The target is a haemophore haem-binding domain-containing protein from Mycobacteriaceae, with this sequence: MRRGMFGVPLLATTVLMSLINAPMAAAGDNDCALLLPAADQLEAVFNEIAPRGTPPWVAAQVRAPLSPLHNLSSPPGIDLRIRSNMVASQIDNGDPYRPATPERLASDLAKARDLLVAVREWCAP

The binder is a nanobody, and it starts as: QLQLVESGGGLVQAGGSMRLSCAASRNVDLFVGGWHRQAPGKQRELVAKIIREYTYYADSVKGRFTISRDNTKNTVYLQMNSLKVEDTAVYYCAARITGENPTYWGQGTQVTVSS

A model of the two together, with the target as the first chain:
């Protein structure tokens, strides 16, 4: 097995084809043009979150990649958006029903990172 | 080194059912499992994949095929119901392991649906 289906670089094809060549994809595939850039931005911000303390203004940096993520139909994409908002609220204590604690931040961040992986696999060819 | 062992293929009448199995050669956490197929003269296409608890199906098999995983047996299954002649192909199992990047592939199993 020198070349696997999962080994074909999706990104090269997408870059060359432009937006006009987007296929009539199954549900979920329509989301990937929005999800993949958001996942990259979220991963970068998540790497800046420290378990022992993260400044509250980092919450806005987590929320910013989420703003184009509306009307998603892909299950892991929906869950990524929700969990990433929960991460942001654990940073700035922005959800009165879930007071921020270091334990909740660590747990929400771990779940959000797992969802980044799931989104990337969902969007892989 | 991981090997995937496919089983369950063969000849079946249209409208019938068949279950494919794909077992990993060692005890690993298969976080992605998938089935692809290649019909004669066609390109290999994704049929179904399971990522953690999320399942994805090609439009041509939705409602007829079900992918599942038994983590205690390190095995991914494809239950194929209401089979059509168009489902005739070599079916390939694929998997990715938690913490590893390579995709592992089986050698393929023939499924032939007769009318």
């Amino acid at each position: 097995m020198r070349r696997g289906m999962f080994g074909v670089p999706l990104l090269a094809t997408t870059v060359l084809m432009s937006l006009i060549n987007a296929p009539m994809a199954a549900a979920g595939d329509n989301d990937c043009a929005l999800l993949l850039p958001a996942a990259d931005q979220l991963e970068a911000v998540f790497n800046e979150i420290a378990p022992r303390g993260t400044p509250p203004w980092v919450a806005a940096q987590v929320r910013a990649p989420l703003s184009p993520l509306h009307n998603l139909s892909s299950p892991p994409g929906i869950d990524l958006r929700i969990r990433s908002n929960m991460v942001a609220s654990q940073i700035d204590n922005g959800d009165p029903y879930r007071p921020a604690t270091p334990e909740r931040l660590a747990s929400d961040l771990a779940k959000a990172r797992d969802l980044l992986v799931a989104v990337r696999e969902w969007c892989a060819p | 080194q991981l090997q995937l062992v496919e089983s369950g293929g063969g000849l079946v009448q249209a409208g019938g059912s068949m279950r494919l199995s794909c077992a990993a050669s060692r005890n690993v956490d298969l976080f992605v499992g998938g089935w692809h197929r290649q019909a004669p003269g066609k390109q290999r296409e994704l049929v179904a994949k399971i990522i953690r608890e999320y399942t994805y199906y090609a439009d041509s098999v939705k409602g007829r095929f079900t992918i599942s995983r038994d983590n205690t047996k390190n095995t991914v299954y494809l239950q194929m119901n209401s089979l059509k002649v168009e489902d005739t192909a070599v079916y390939y199992c694929a998997a990715r392991i938690t913490g590893e990047n390579p995709t592992y592939w089986g050698q393929g199993t023939q499924v032939t649906v007769s009318s």

The site is mostly helical. One stretch of the target supplies D114, L115, V117, A118, E121 and W122, with A124 in the loop beyond, and another supplies P75, P76 and D79. Numbering runs sequentially along each chain and follows no antibody scheme.

At the start, the nanobody's CDR1 rests F31 on target V117 and E121, and V32 on E121. In CDR2, K49 hydrogen-bonds to the target backbone, I51 covers target A118, E121 and W122, and R52 forms a salt bridge with target D114. Binder Y54 spans both stretches, and Y56 lies against target W122. From CDR3, R96 pairs with target E121.

Every structure and outcome here is a computed prediction, with nothing measured at the bench. Each candidate makes one or more swaps in the parent, the best nanobody so far, and is judged against it.

## Two aromatics in CDR2

What happens when I51W + R52Y puts two large rings side by side? The pair is predicted to be very harmful, and the parent stays.

The nanobody can no longer be placed reliably, so there are no new contacts to read. Tryptophan may be too bulky for isoleucine's space against target A118, E121 and W122, and tyrosine has no charge to offer target D114. We cannot tell which swap matters more.

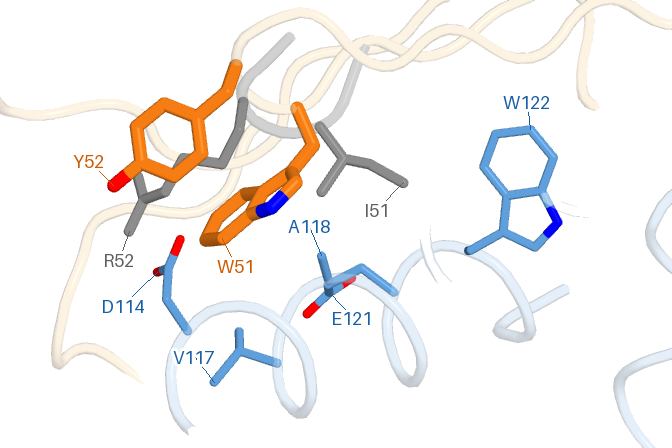
I51W + R52Y is laid onto the parent's pose near target D114, A118, E121 and W122, with old side chains gray, new ones orange and target residues blue. Here and below, any dashes link polar atoms that lie close in one sampled model; the discussion ignores those that don't recur across predictions.

## Proline at 55

What does T55P do at the margin of the interface? It is predicted to be helpful, and this candidate becomes the parent.

Threonine only grazes target W122, and the same is true of proline. Elsewhere, binder F31 gains contact with target A118. The contacts at 55 do not explain the gain, though proline restricts the backbone and may steady CDR2 in a suitable shape.

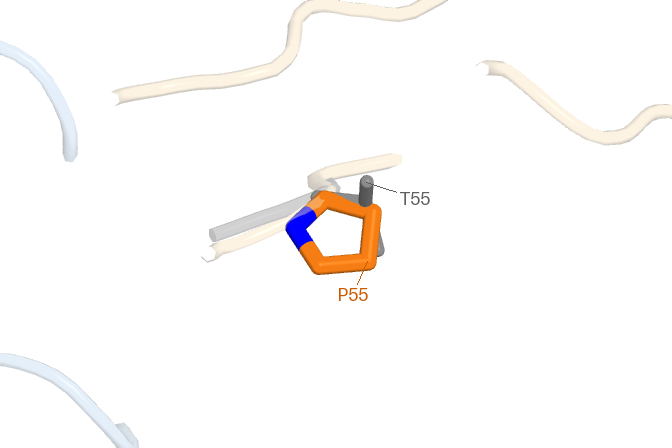
T55P is seen close up, with no target residue near enough to draw.

## Two asparagines

How does the nanobody fare with the short amides of F31N + R96N? The prediction is that they are very harmful, and neither is kept.

In the parent, F31 lies across target V117, A118 and E121, while R96 pairs with the charge of E121. The candidate finds no dependable pose. Short, neutral asparagine probably supplies neither the nonpolar cover nor the charge pairing, but the two effects cannot be separated here.

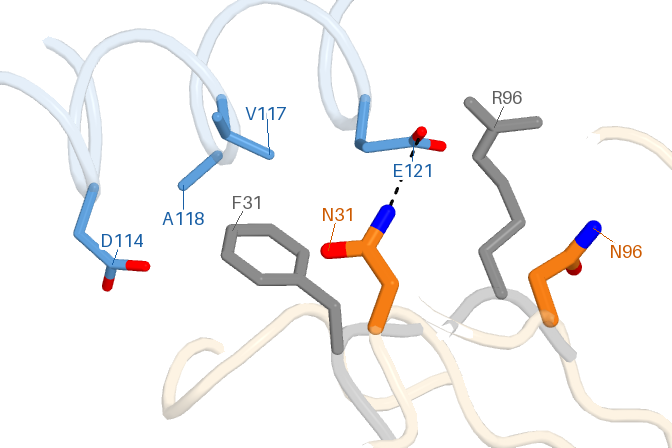
F31N + R96N appears with target D114, V117, A118 and E121.

## Alanine at 31

What if F31A alone trims the ring to a methyl group? That swap is predicted to be harmful, so phenylalanine stays.

Alanine still touches target E121 but loses V117 and A118. Binder Y54 picks up contact with A118, apparently without making up the difference. Position 31 seems to need enough length to reach the nonpolar surface around target V117.

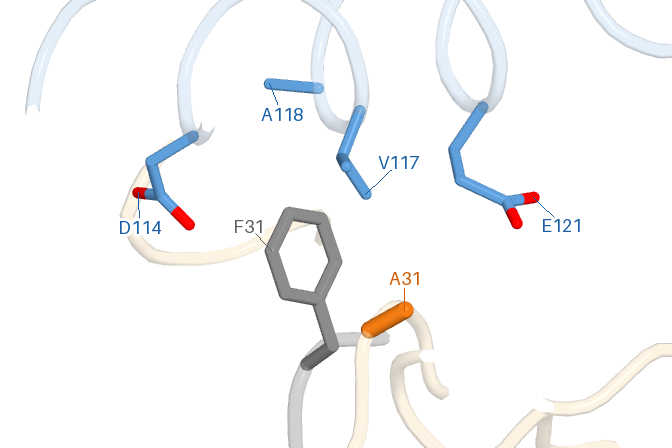
F31A is shown beside target D114, V117, A118 and E121.

## Tyrosine at 49

What would you expect from K49Y? It is predicted to be very harmful and is set aside.

Binder K49 donates hydrogen bonds to the backbone of target E121 and A124, where the helix gives way to a loop. Carbonyl oxygens exposed at a helix end are natural partners for an ammonium group. With tyrosine, the placement of the nanobody becomes uncertain, plausibly because a rigid, neutral ring cannot serve those oxygens in the same way.

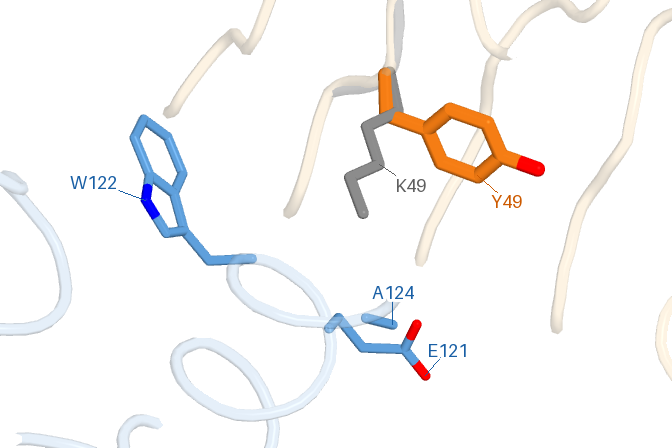
K49Y is overlaid on the parent's pose, next to target E121, W122 and A124.

## Histidine at 52

How does histidine compare with arginine in R52H? The exchange is predicted to be harmful, and the parent keeps R52.

Arginine forms a salt bridge with target D114, whereas histidine only brushes D114 and A118. Being shorter and mostly uncharged, it appears to give up the ion pair without putting much in its place.

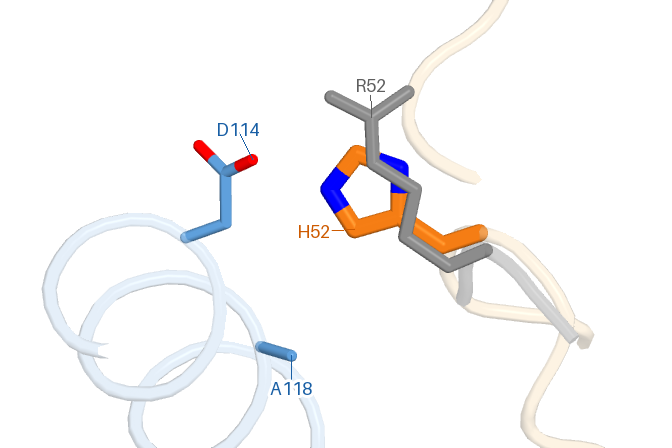
R52H is drawn with target D114 and A118.

## Lysine at 56

What follows when Y56K replaces a ring with a flexible, charged chain? This swap is predicted to be helpful, and it joins T55P in the parent.

Tyrosine rests against target W122. Lysine keeps that contact and adds a hydrogen bond to the backbone of W122. Meanwhile binder K49 gains a salt bridge to target E121, and binder F31 loses touch with E121. The likely advantage is that lysine does two jobs, packing with its carbon chain and bonding with its tip.

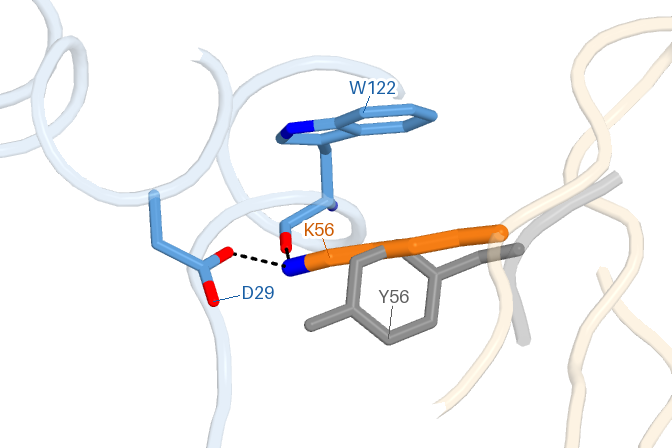
Y56K is shown near target D29 and W122.

## Smaller residues at 53 and 56

Where does E53G + K56S take the design? Together the swaps are predicted to be very harmful, and both are dropped.

Serine still meets target W122 but lacks the backbone hydrogen bond. Binder K49 loses its salt bridge to target E121, and binder F31 trades target A118 for E121. Position 53 has no lasting contact before or after, although glycine could loosen the loop. Either swap may contribute.

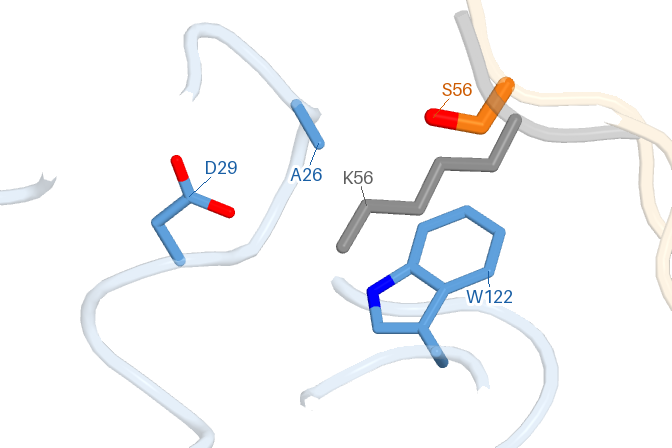
The K56S swap appears with target A26, D29 and W122.

## Arginine at 31

What does a positive charge do in CDR1, as in F31R? It is predicted to be harmless, with no clear gain, so the parent is unchanged.

Arginine keeps contact with target V117, gives up A118 and forms a salt bridge with E121. Binder K49 loses its own bridge to that glutamate while gaining contact with target W122. One ion pair may simply replace another, with arginine's long stem standing in for the ring.

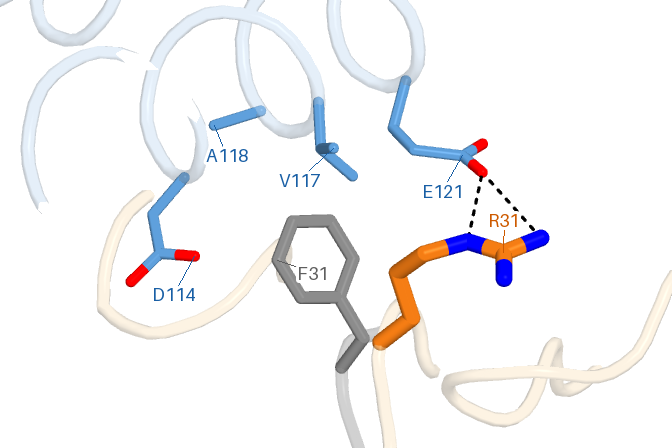
F31R is drawn against target D114, V117, A118 and E121.

## Phenylalanine at 52

And the opposite exchange in CDR2, R52F? This too is predicted to be harmless, and R52 remains in the parent.

The salt bridge goes, but the ring lies on target D114, V117 and A118. Nearby, binder Y54 gains contact with A118 as binder F31 loses it. Set beside histidine, this suggests that position 52 can work through either charge pairing or substantial packing, and that histidine supplies neither.

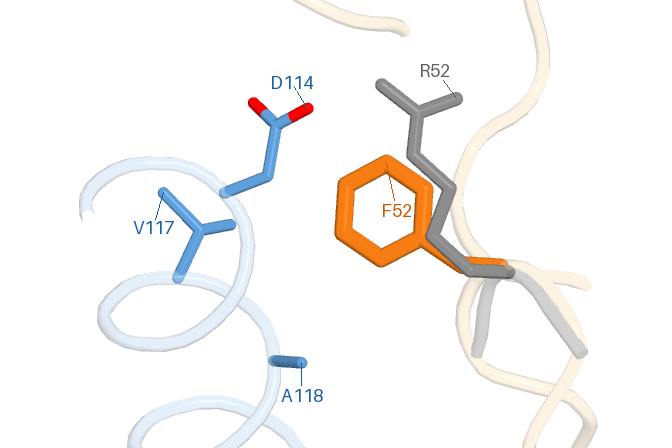
R52F is shown with target D114, V117 and A118.

## Valine at 51, aspartate at 52

How does I51V + R52D turn out, shortening one side chain and reversing the next one's charge? The combination is predicted to be harmful and is not carried forward.

Valine retains isoleucine's partners, target A118, E121 and W122. Aspartate makes no stable contact, and target D114 may repel it. Among other shifts, binder Y54 loses target W122 and binder K49 loses its salt bridge. The contacts cast more suspicion on R52D, but neither swap is tested alone.

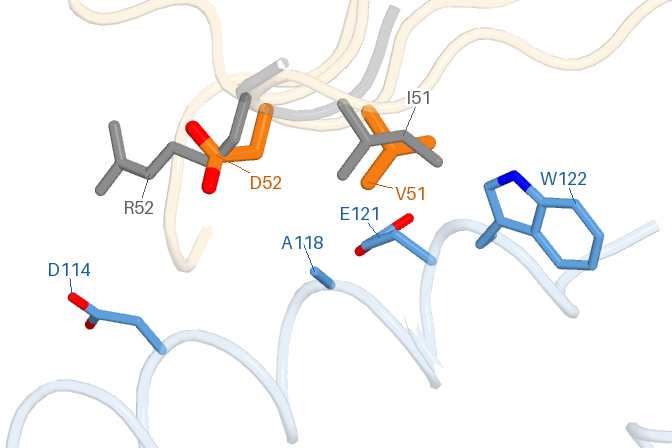
I51V + R52D appears beside target D114, A118, E121 and W122.

## Aspartate at 54

What comes of putting a small acid in place of tyrosine with Y54D? The swap is predicted to be very harmful, so Y54 stays.

In the parent, the ring nestles among target P75, P76, D79, L115 and W122, and the residue hydrogen-bonds to D79. With aspartate, no trustworthy pose emerges. It would presumably leave this largely nonpolar space unfilled and bring a negative charge toward target D79.

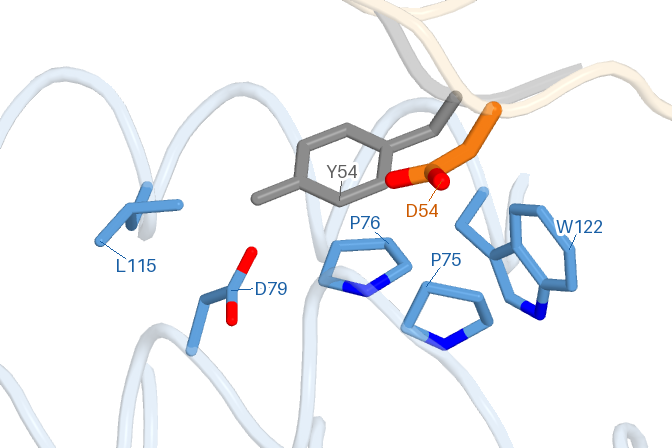
Y54D is shown among target P75, P76, D79, L115 and W122.

## Leucine at 51

What is the effect of I51L, which exchanges one isomer for another? It is predicted to be very harmful, and isoleucine is retained.

Leucine still touches target A118 and E121 but loses W122, and binder Y54 stops packing against target D79. These changes look modest for so large an effect. Since the two residues match in size and nonpolar character, shape is the likely issue: isoleucine branches next to the backbone, and leucine one carbon farther out.

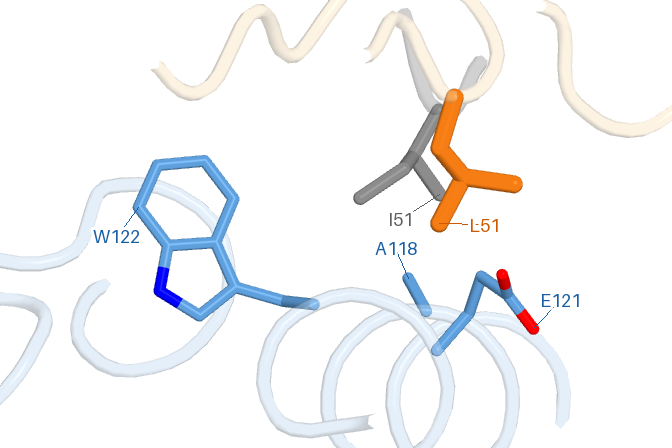
I51L is drawn with target A118, E121 and W122.

## Phenylalanine at 96

How does CDR3 respond to R96F? The prediction calls it harmless, and the parent stands.

Arginine's salt bridge with target E121 disappears, and the ring only skims that residue. Binder K49 loses its bridge to E121 as well. Charge pairing with this glutamate therefore seems dispensable here, perhaps because water competes well for the charges.

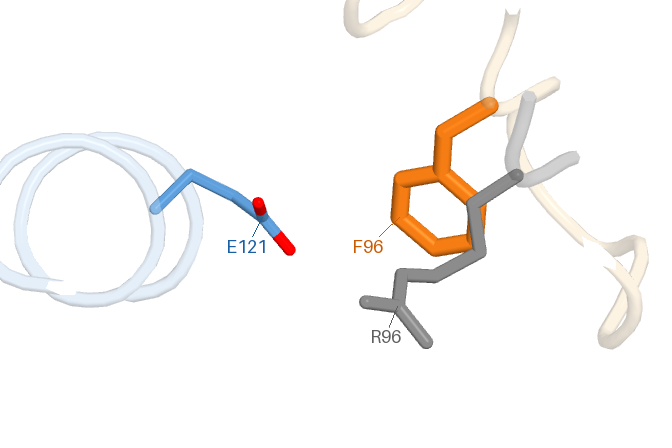
R96F is shown next to target E121.

## Methionine at 31, lysine at 96

What do you make of two flexible chains, F31M + K96 in place of arginine, that is, F31M + R96K? They are predicted to be helpful, and both enter the parent.

Methionine keeps phenylalanine's contact with target V117 but not with A118. Lysine preserves the salt bridge to target E121 and also lies against that residue, while binder K49 loses its bridge. Flexible chains may settle more comfortably on the helix, but these contacts do not show which swap brings the gain.

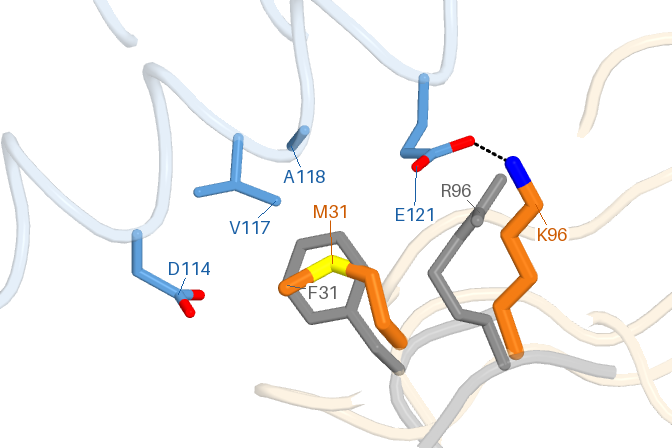
F31M + R96K appears with target D114, V117, A118 and E121.

## Alanine at 56

What happens when K56A cuts the lysine back? It is predicted to be harmful, and K56 stays.

Alanine still touches target W122, but the hydrogen bond to that residue's backbone is gone. No other contact changes, which supports the idea that lysine's charged tip contributes something beyond packing.

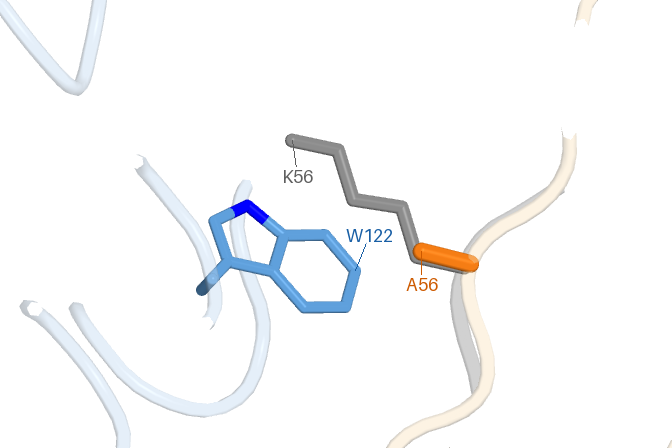
K56A is drawn beside target W122.

## Tyrosine at 56

How does the starting residue fare in the present parent, through K56Y? The reversal is predicted to be harmful and is not adopted.

Tyrosine lies against target W122 and also reaches target A27, yet it lacks the backbone hydrogen bond. Serine and alanine lack it too, so the bond appears to be worth more here than extra contact surface.

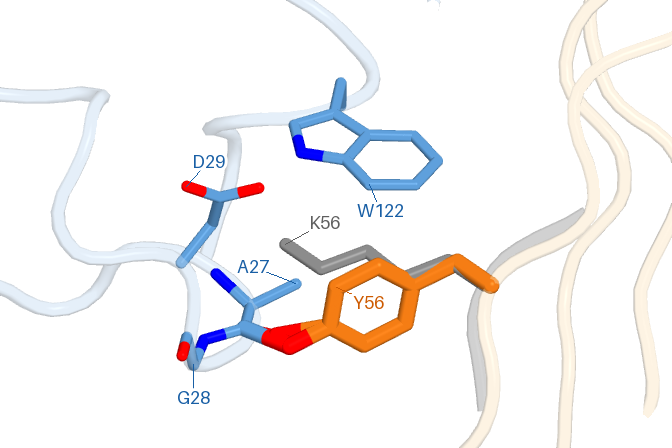
K56Y is shown with target A27, G28, D29 and W122.

## Arginine at 96

Does the choice of positive residue matter in K96R? The swap is predicted to be harmless, and the parent keeps K96.

Both side chains rest on target E121 and form a salt bridge with it. Because this candidate retains M31 and does about as well as the parent, methionine probably accounts for most of the gain from F31M + R96K.

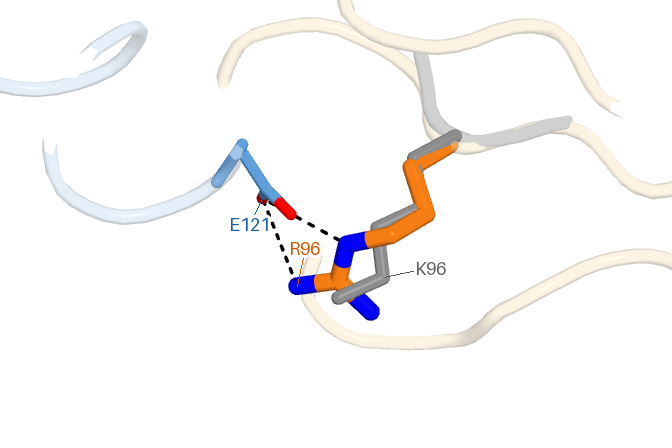
K96R appears next to target E121.

## Phenylalanine at 31, aspartate at 52

What results from combining M31F + R52D? The pair is predicted to be harmful, leaving the parent in place.

Phenylalanine touches target A118 and E121 as well as the V117 that methionine covers. Aspartate loses the bridge to target D114 and finds no steady partner, and binder E53 now sits near the like charge of target D79. Poorly matched charges are a plausible cause, though giving up methionine may also count.

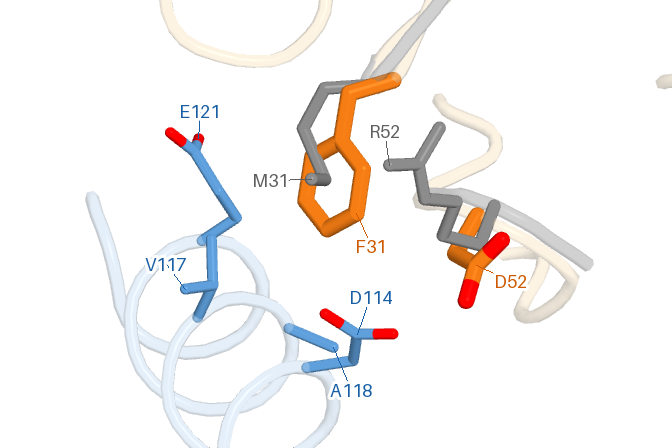
M31F + R52D is shown near target D114, V117, A118 and E121, with the parent laid onto the candidate's pose.

## The best design and what the target favors

The best design carries F31M + T55P + Y56K + R96K. It is predicted to be far better than the starting nanobody, and its interface is modelled with confidence.

Its sequence is: QLQLVESGGGLVQAGGSMRLSCAASRNVDLMVGGWHRQAPGKQRELVAKIIREYPKYADSVKGRFTISRDNTKNTVYLQMNSLKVEDTAVYYCAAKITGENPTYWGQGTQVTVSS

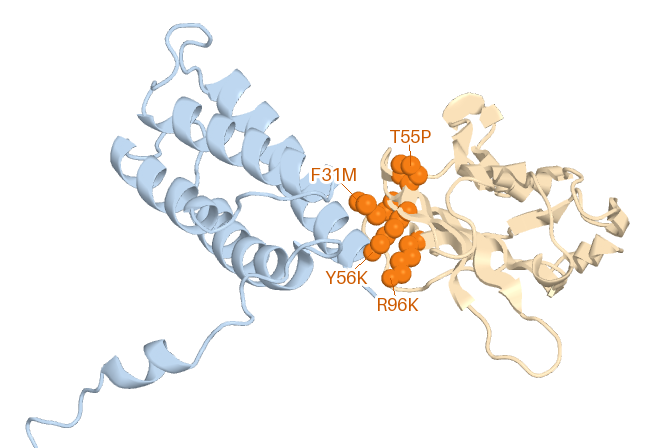
The whole final complex has the target in pale blue and the binder in pale orange, with side chains that differ from the start as orange spheres.

So what does this target want? The predictions put CDR2 at the center. They favor tyrosine at binder position 54, packed among target P75, P76, L115 and W122 and bonded to D79, and isoleucine at 51, fitted against target A118, E121 and W122. They also favor lysines at 49 and 56, which offer hydrogen bonds to the target backbone at the helix end, and proline at 55, possibly for loop shape.

Other binder positions allow more choice. Position 31 does best with a side chain long enough to reach target V117, with methionine apparently preferred. Position 52 accepts arginine paired with target D114 or phenylalanine lying on the helix. At 96, lysine and arginine do about equally well, and phenylalanine is tolerated in place of arginine.

The predictions argue against tyrosine at 49, leucine at 51, aspartate at 54, alanine at 31, histidine at 52 and any residue at 56 that gives up the backbone bond. Aspartate at 52 and tryptophan at 51 also look unfavorable, though each is seen only alongside another swap.